Engineer: The target is a MerR family transcriptional regulator from Actinomycetota, possibly just one domain. Its sequence is: MATRSEEKPLTIGAVCKELKSEFNDVSISKIRYLEEQKLLNPLRTQGGYRLYRREDIERLRTILQLQRDEFLPLKVIRQEIEGSGTVARSRERKARRSMRSEVAVDARRVDRSELLRETGLDDVAFAELQSYGIVTSDEDGLYGESEVEIVKICLRMAEFGLGPRHVRQLYTGVQRVAGLLDQVLAPALRSRNAERREQGLDELAQLAGLSAELTERLLVRDVKT

The starting design is a 63-residue minibinder: SFLERLGEEALRIGRALDRDGAFYFSQRVYDFLLRRGYSPRTATRFYRNLYRRVTEYLDRLEQ

In silico complex, binder last:
Amino acid sequence: MATRSEEKPLTIGAVCKELKSEFNDVSISKIRYLEEQKLLNPLRTQGGYRLYRREDIERLRTILQLQRDEFLPLKVIRQEIEGSGTVARSRERKARRSMRSEVAVDARRVDRSELLRETGLDDVAFAELQSYGIVTSDEDGLYGESEVEIVKICLRMAEFGLGPRHVRQLYTGVQRVAGLLDQVLAPALRSRNAERREQGLDELAQLAGLSAELTERLLVRDVKT
Amino acid sequence: SFLERLGEEALRIGRALDRDGAFYFSQRVYDFLLRRGYSPRTATRFYRNLYRRVTEYLDRLEQ
């Protein structure tokens, strides 16, 4: 009786043939290239040619799916598959986002060094923004796209002479508005009824948008000339 | 900008290759951007746009 890992392995040609109907761009040379890039590690015979176990074929299928559907570069795909230390946490975070949002959010995250390099922000200014809570990392010490965009906005404000302390003043006002919205929406957001809670989240998104528009109009109106 | 001109040149090159060559070339462009100090996010966005456009072109030729 054979287990799944003991199912008869396939030659590279047989693997290519099996996958061709699903992936019209698969080729023997592409499969060999993926091995060269260390995304695949098939068995080797005494004669030196490759045999692919079921798990090797499923790994290859996953790689090809990510490439076809997401147009991801191989190094990014490798990190997705080989993120061993954070794999369970990554799956759990992705599941939570899928359950709460129908928008496929790109989960690309960077560490502090990459964020500073991408934006050009110096370490001292970053530390100030971080101490004020304006830029925050996740539990793995990584920063999402929203944080990168916040930093870029802060950099543009600095060109007008508005440094981290001025940004802190704006953030204090944002926190008051957030507190108001939370207070107004608390009955919906904390309802025992799941549909009511979902409505509350939609209302939160609408009110946040209206608050931003109102703020813009009042600022333009009230800046002394 | 450098990225816009690189994108135009890379697209021209990629569209002149066969499907395997376009795939390998696009990976090399990604690696080049990382070596130049671009973030993984920026390099990935560039790669996705390039490879999608090359793939779409090659698909049309095979119709």
């Amino acid at each position: 009786m054979a287990t799944r890992s003991e199912e008869k392995p396939l030659t590279i040609g047989a693997v290519c043939k099996e996958l061709k109907s699903e992936f019209n761009d698969v080729s023997i040379s592409k499969i060999r290239y993926l091995e060269e890039q260390k995304l695949l590690n098939p068995l080797r015979t005494q004669g030196g040619y490759r045999l692919y176990r079921r798990e090797d074929i499923e790994r290859l299928r996953t790689i090809l799916q990510l490439q076809r559907d997401e147009f991801l570069p191989l190094k990014v795909i490798r990190q997705e598959i080989e993120g061993s230390g954070t794999v369970a946490r990554s799956r759990e975070r992705k599941a939570r986002r899928s359950m709460r949002s129908e928008v496929a959010v790109d989960a690309r995250r960077v560490d502090r060094s990459e964020l500073l390099r991408e934006t050009g922000l110096d370490d001292v200014a970053f530390a100030e923004l971080q101490s004020y809570g304006i830029v925050t990392s996740d539990e793995d010490g990584l920063y999402g796209e929203s944080e990168v965009e916040i930093v870029k906005i802060c950099l543009r404000m600095a060109e007008f002479g508005l440094g981290p302390r001025h940004v802190r003043q704006l953030y204090t006002g944002v926190q008051r508005v957030a507190g108001l919205l939370d207070q107004v929406l608390a009955p919906a957001l904390r309802s025992r009824n799941a549909e009511r809670r979902e409505q509350g989240l939609d209302e939160l998104a609408q009110l946040a948008g209206l608050s931003a528009e109102l703020t813009e109009r009042l600022l333009v109106r009230d800046v002394k000339t | 900008s450098f990225l816009e001109r690189l994108g135009e040149e890379a697209l021209r090159i990629g569209r002149a290759l066969d499907r395997d060559g376009a795939f390998y070339f696009s990976q090399r462009v990604y690696d080049f951007l990382l070596r130049r100090g671009y973030s993984p996010r920026t390099a990935t966005r560039f790669y996705r746009n390039l490879y999608r456009r090359v793939t779409e072109y090659l698909d049309r030729l095979e119709q």

Where does it sit?

Analyst: Its second helix lies against target K30, Y33 and L74, and its third against the F71, L72, P73 loop. The site mixes greasy surfaces with polar groups such as S27, Q67 and K75. All structures and binding outcomes here are computed predictions, not measurements.

Engineer: What does D20E+Y47E+Y51S+R52L do?

Analyst: It ranks far worse than the start, our incumbent, and has no reliable pose. In the incumbent, binder D20 hydrogen-bonds to target S27, while Y47, Y51 and R52 all rest against target F71. Removing both rings plausibly strips that loop of its cover.

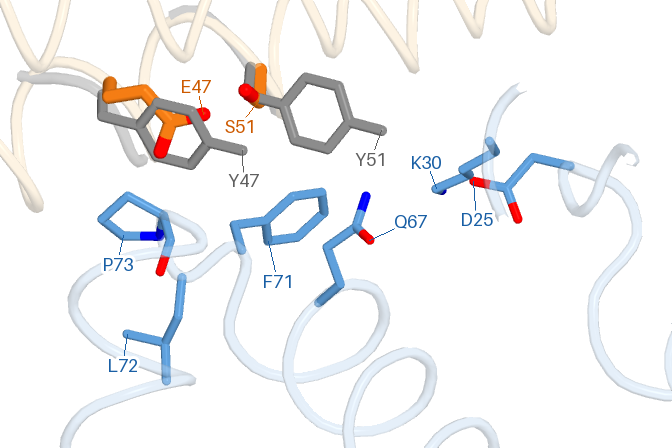
Y47E and Y51S near target Q67, F71 and P73, with old side chains gray, new ones orange and target residues blue. Throughout, dashed lines are the polar contacts of just the one model drawn; the discussion ignores those that don't recur across predictions.

Engineer: And Q27I+P40G+R41F+Y47L?

Analyst: The predicted effect is strongly negative, with the placement uncertain. Isoleucine cannot make binder Q27's side-chain hydrogen bond to the target L74 backbone, and leucine lacks Y47's flat face against the loop. Binder P40 and R41 have no steady contacts to lose.

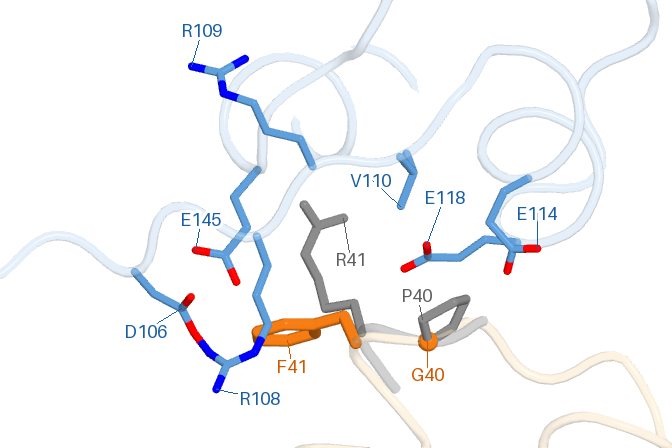
R41F and P40G with target D106, R108 and R109.

Engineer: How about D20N+Y24W+R41K+R48K?

Analyst: The calculation strongly disfavors it and settles on no pose. The swaps look conservative, but binder D20, Y24 and R48 hydrogen-bond to target S27, the S29 and K30 backbone, and the E70 backbone, respectively. Such bonds depend on exact geometry, which similar residues may miss.

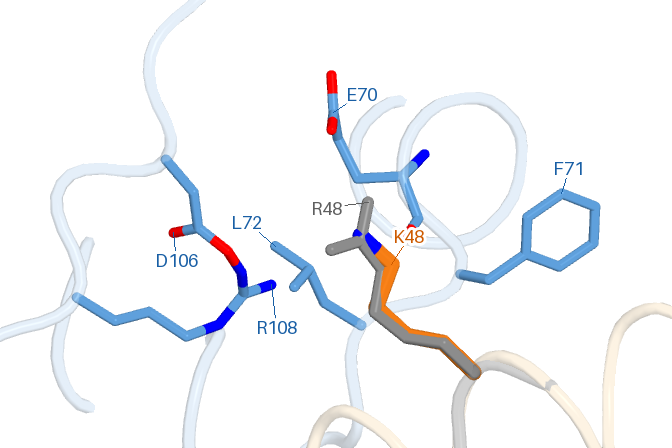
R48K beside target E70, F71 and L72.

Engineer: What about R19N+D20R+F23Q+Y47W?

Analyst: It is predicted to bind far worse. Binder R19 normally touches target D25, and F23 lies among target K30, Y33, Q67 and L74. This candidate alters both, reverses the charge at 20 and enlarges the ring at 47. Without a dependable pose, the causes cannot be separated.

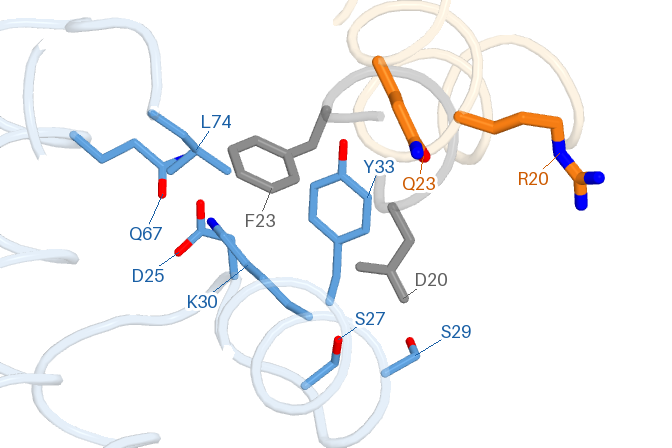
F23Q and D20R near target S27, K30, Y33 and L74.

Engineer: And S39A+Y47L+Y51D?

Analyst: It ranks worse, with no trustworthy pose. Binder S39 has no steady partner, so the likelier cost is losing both tyrosines over target F71. Aspartate is also probably too short to inherit Y51's hydrogen bond to target Q67.

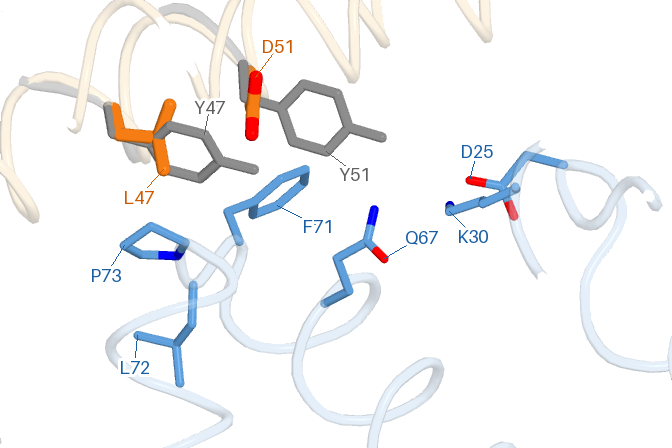
Y47L and Y51D by target Q67, F71 and P73.

Engineer: What happens with F2Y+F23E+Y24R+Q27D?

Analyst: It is predicted to bind better and becomes the incumbent. Where binder F23 only packed, E23 forms a salt bridge with target K30 and a hydrogen bond to Q67. Binder R24 keeps a bond to target S29, D27 bonds to Y33 instead of the L74 backbone, and Y2 newly reaches Q206 and L210. The pose shifts, and binder Y51 loses its Q67 bond. Pairing the target's polar groups may help, though no single mutation can take the credit.

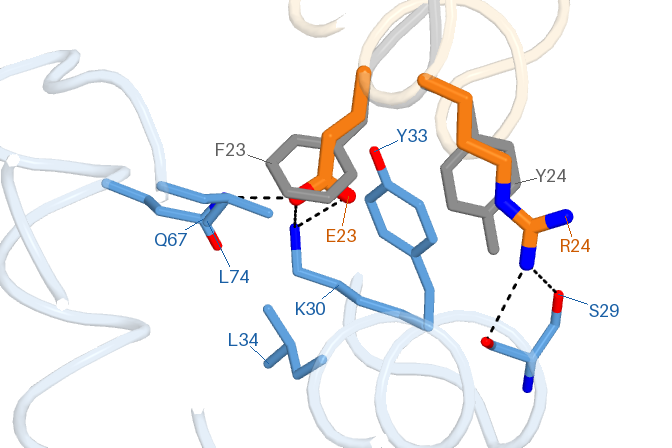
F23E and Y24R with target S29, K30, Y33 and Q67.

Engineer: How does Y38Q+S39K+T44L fare?

Analyst: The predicted effect is negative. In the incumbent, binder Y38 lies against target D202, A205 and Q206, and S39 hydrogen-bonds to D202. The candidate adopts a different pose in which neither replacement keeps a steady contact, a possible source of the loss. Binder L44 touches target P73 as threonine does.

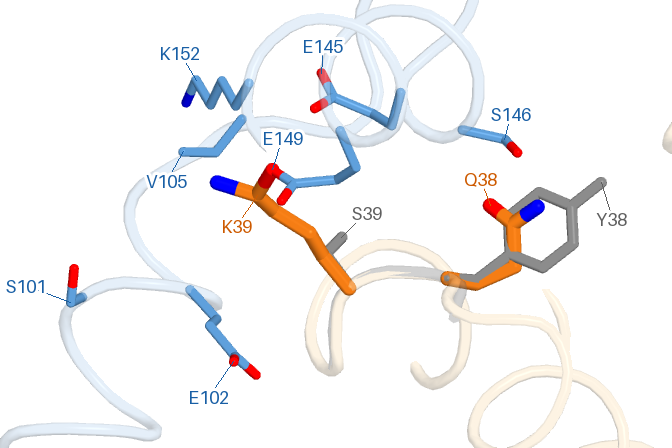
S39K and Y38Q with target E102, E145 and E149.

Engineer: And E9P+A22F+Y47H?

Analyst: The calculation favors it, so it takes over as incumbent. Binder Y47 only packed against the loop; H47 keeps touching target L72 and P73 and hydrogen-bonds to the F71 backbone. A small polar ring may suit a loop with exposed backbone. Binder P9 and F22 make no steady contact but could reshape the binder. As the pose shifts, Y51 regains target Q67, R24 loses its S29 backbone bond, and E23 nears the like-charged target D25.

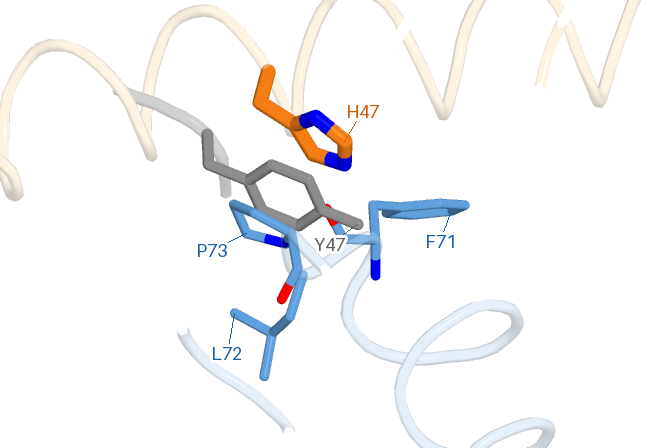
Y47H against target F71, L72 and P73.

Engineer: What about R5Y+E23M+R52I?

Analyst: It ranks far worse, and no clear pose emerges. Methionine cannot reproduce binder E23's polar links to target K30 and Q67, and isoleucine has less reach than R52 toward target F71. Either might matter; binder R5 has no steady contact.

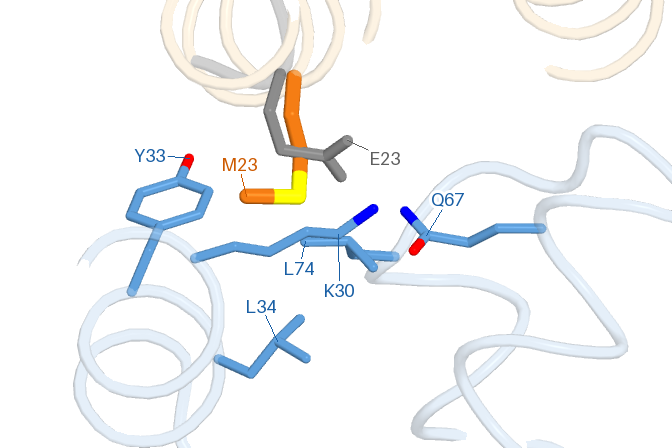
E23M among target K30, Y33, Q67 and L74.

Engineer: And D20S+E23R+D27E+P40L?

Analyst: This is heavily disfavored by the calculation, with its position unresolved. Arginine at binder 23 would put a positive charge beside target K30, where glutamate makes a salt bridge. The candidate also changes both aspartates that hydrogen-bond to target S27 and Y33.

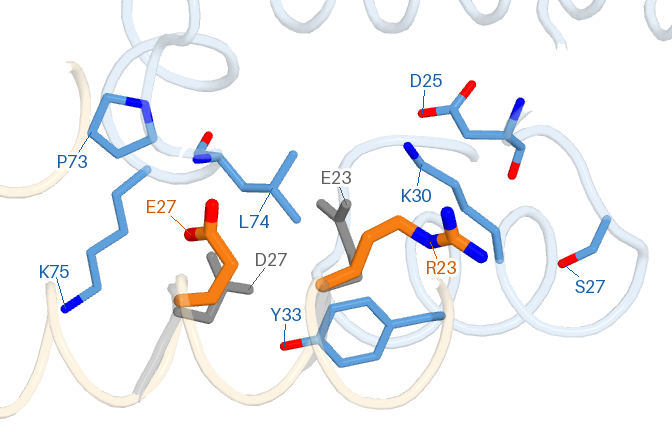
E23R and D27E near target K30, Y33 and L74.

Engineer: What does R19K+E23L+R36H+Y51W give?

Analyst: Predicted binding is far worse. Binder L23 packs against target K30, Y33 and L74 but drops the polar links, and W51 covers Q67 and F71 without tyrosine's hydrogen bond. K19 retains only target D25, H36 has no steady partner, and the shifted pose breaks binder D59's bond to target N24. Leaving Q67 unpaired by both 23 and 51 may be the problem.

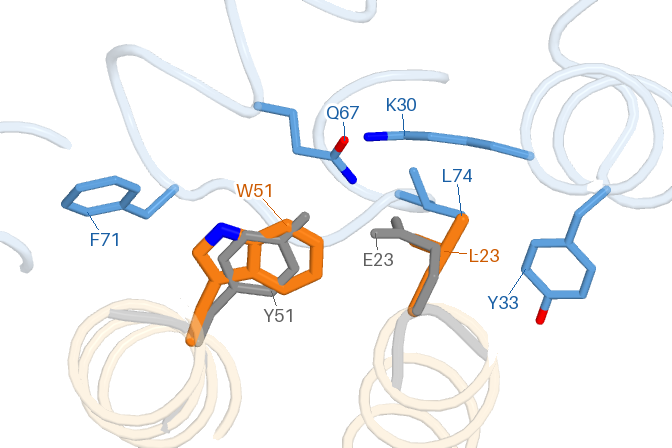
E23L and Y51W around target K30, Q67 and F71.

Engineer: How about R5K+R19I+D27E?

Analyst: It ranks far worse. Binder I19 only grazes target D25, whereas arginine lies against both N24 and D25. The longer E27 swaps the bond to target Y33 for one to the L74 backbone, while K5 stays out of contact. The pose moves, and binder E23 also leaves Y33 and D59 leaves N24. A weaker hold on Y33 and that loop plausibly explains the drop.

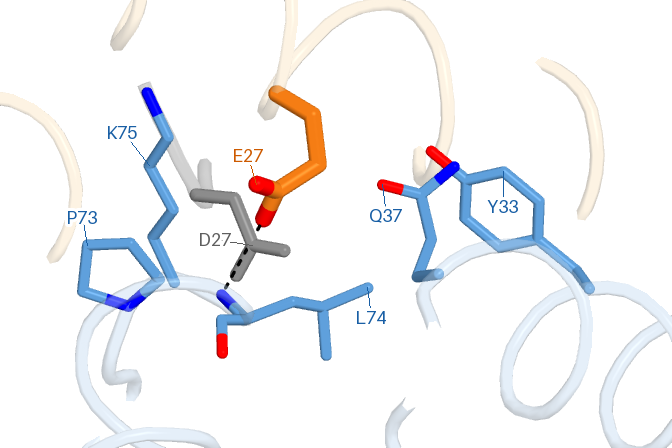
D27E near target Y33, L74 and K75.

Engineer: And R36N+Y38F+H47Y+Y51R?

Analyst: The predicted effect is about neutral, so the incumbent stays. Binder Y47 packs on the loop without histidine's backbone bond. R51 still covers target Q67 and F71, trading the Q67 hydrogen bond for a salt bridge with D25, though it approaches the positive K30. Gains and losses may cancel. Binder positions 36 and 38 have no steady contact before or after.

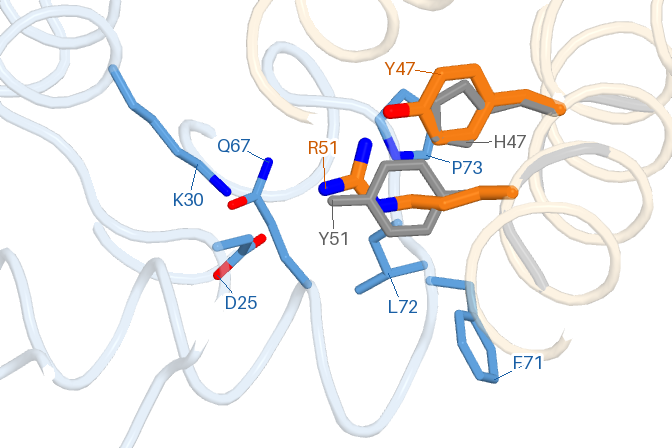
Y51R and H47Y with target D25, K30, Q67 and F71.

Engineer: What about G7S+R15M+E23Q+T42I?

Analyst: It ranks better and becomes the incumbent. Binder Q23 hydrogen-bonds to target K30 and Q67 and packs against Y33 and L74. The neutral amide gives up the salt bridge but avoids repelling target D25, which may be a good trade. The other mutations make no steady contact, though serine could steady the first helix, and binder R28 now touches target E195. Glutamine also appears in the strongly disfavored R19N+D20R+F23Q+Y47W, so its surroundings seem to matter.

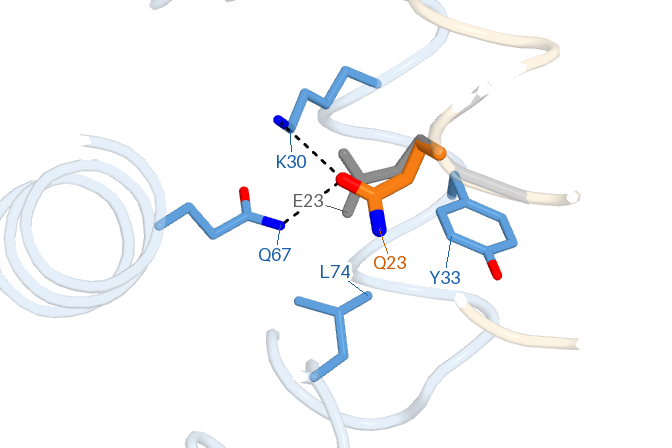
E23Q among target K30, Y33, Q67 and L74.

Engineer: And Q23L+R41W+R45T?

Analyst: The ranking is essentially unchanged, and the incumbent holds. Binder L23 keeps the packing but loses the hydrogen bonds. W41 exchanges arginine's salt bridge with target E102 for contact with E213, E216 and R217, while T45 lets go of V103 and D106. In the shifted pose, binder S39 bonds to target E216, but Y2 and R5 leave A205. New contacts may compensate, and leucine at 23 looks tolerable here, with Y51 retained.

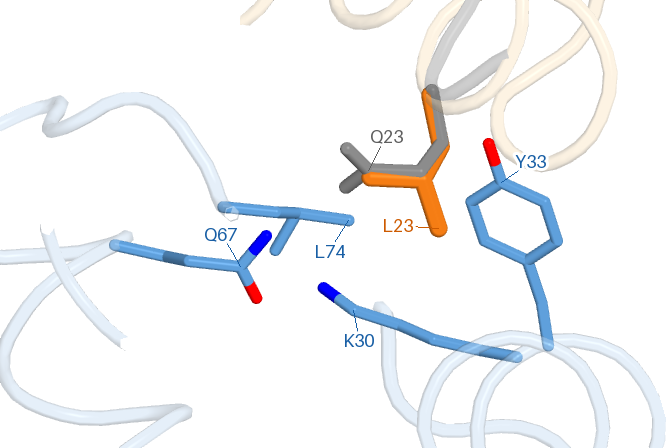
Q23L beside target K30, Y33, Q67 and L74.

Engineer: What comes of D20S+R24N+R35K+R45F?

Analyst: It is predicted to bind far worse. Binder S20 loses the bond to target S27 and merely brushes S29. N24 still touches target Y33 but lacks arginine's salt bridge with E36, K35 misses E198, and F45 leaves V103 and D106. Binder Y2 and R5 also detach from target A205 as the pose shifts. These acidic partners may need arginine's reach and charge.

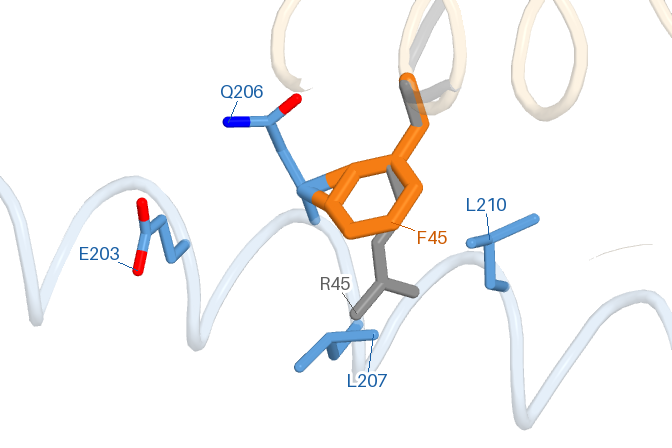
R45F with target E203, Q206, L207 and L210.

Engineer: And A10F+Q23D+R36N+H47Y?

Analyst: The calculation disfavors it. The short D23 forms a salt bridge with target K30 but no longer reaches Q67, Y33 or L74. Binder F10 loses alanine's contact with target L201, N36 loses arginine's salt bridge with D202, and Y47 lacks the F71 backbone bond. The pose shifts, and binder Y2 and R5 come away from target A205. R36N and H47Y also occur in the neutral candidate, but there R36 has no bridge to lose.

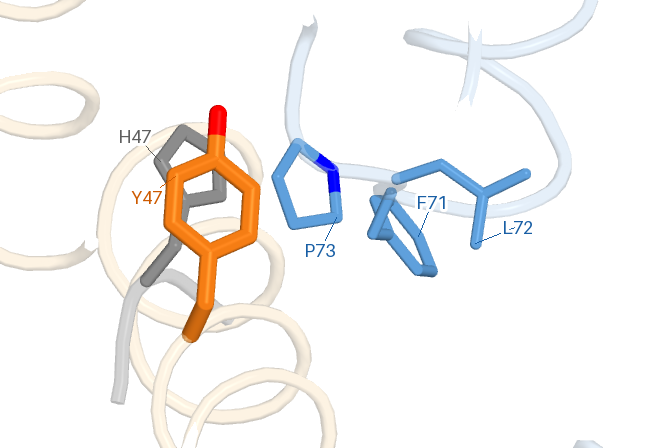
H47Y against target F71, L72 and P73.

Engineer: Which design comes out best overall?

Analyst: The incumbent carrying F2Y+G7S+E9P+R15M+A22F+F23Q+Y24R+Q27D+T42I+Y47H. It ranks far better than the start, with a confidently predicted interface. Its sequence is: SYLERLSEPALRIGMALDRDGFQRFSDRVYDFLLRRGYSPRIATRFHRNLYRRVTEYLDRLEQ

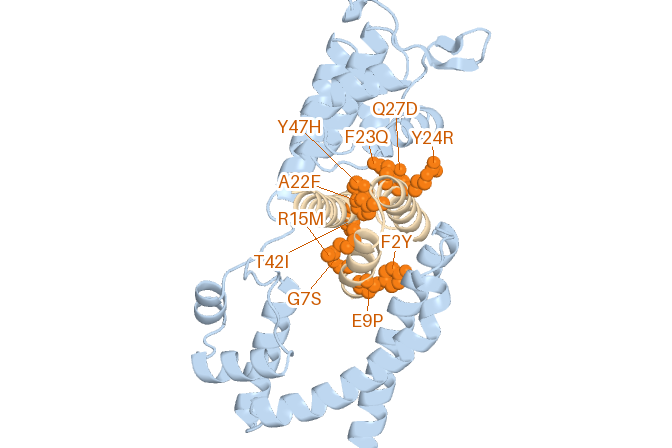
The final complex, with the target pale blue, the binder pale orange and side chains that differ from the start as orange spheres.

Engineer: So what does this target want from a binder?

Analyst: The predictions favor side chains that both pack and hydrogen-bond. On the binder's second helix, that means glutamine at 23 between target K30 and Q67, aspartate at 27 for Y33, and aspartate at 20 for S27, supported by R19 at D25 and D31 at K75. On the third, they favor a ring at 47, with histidine able to bond to the F71 backbone, arginine at 48 for the E70 backbone, and tyrosine at 51 for Q67, though arginine there appears tolerable.

Farther out, binder L6, A10, I13 and F25 cover target L201, Y2 bonds to D202, and arginines at 24, 35 and 36 pair with target E36, E198 and D202.

The predictions argue against stripping the rings from 47 and 51, putting arginine or a short acid at 23, lengthening D27, replacing R19 or D20, and leaving target Q67 without a polar partner. Every mutation comes bundled with others, so each preference remains an inference.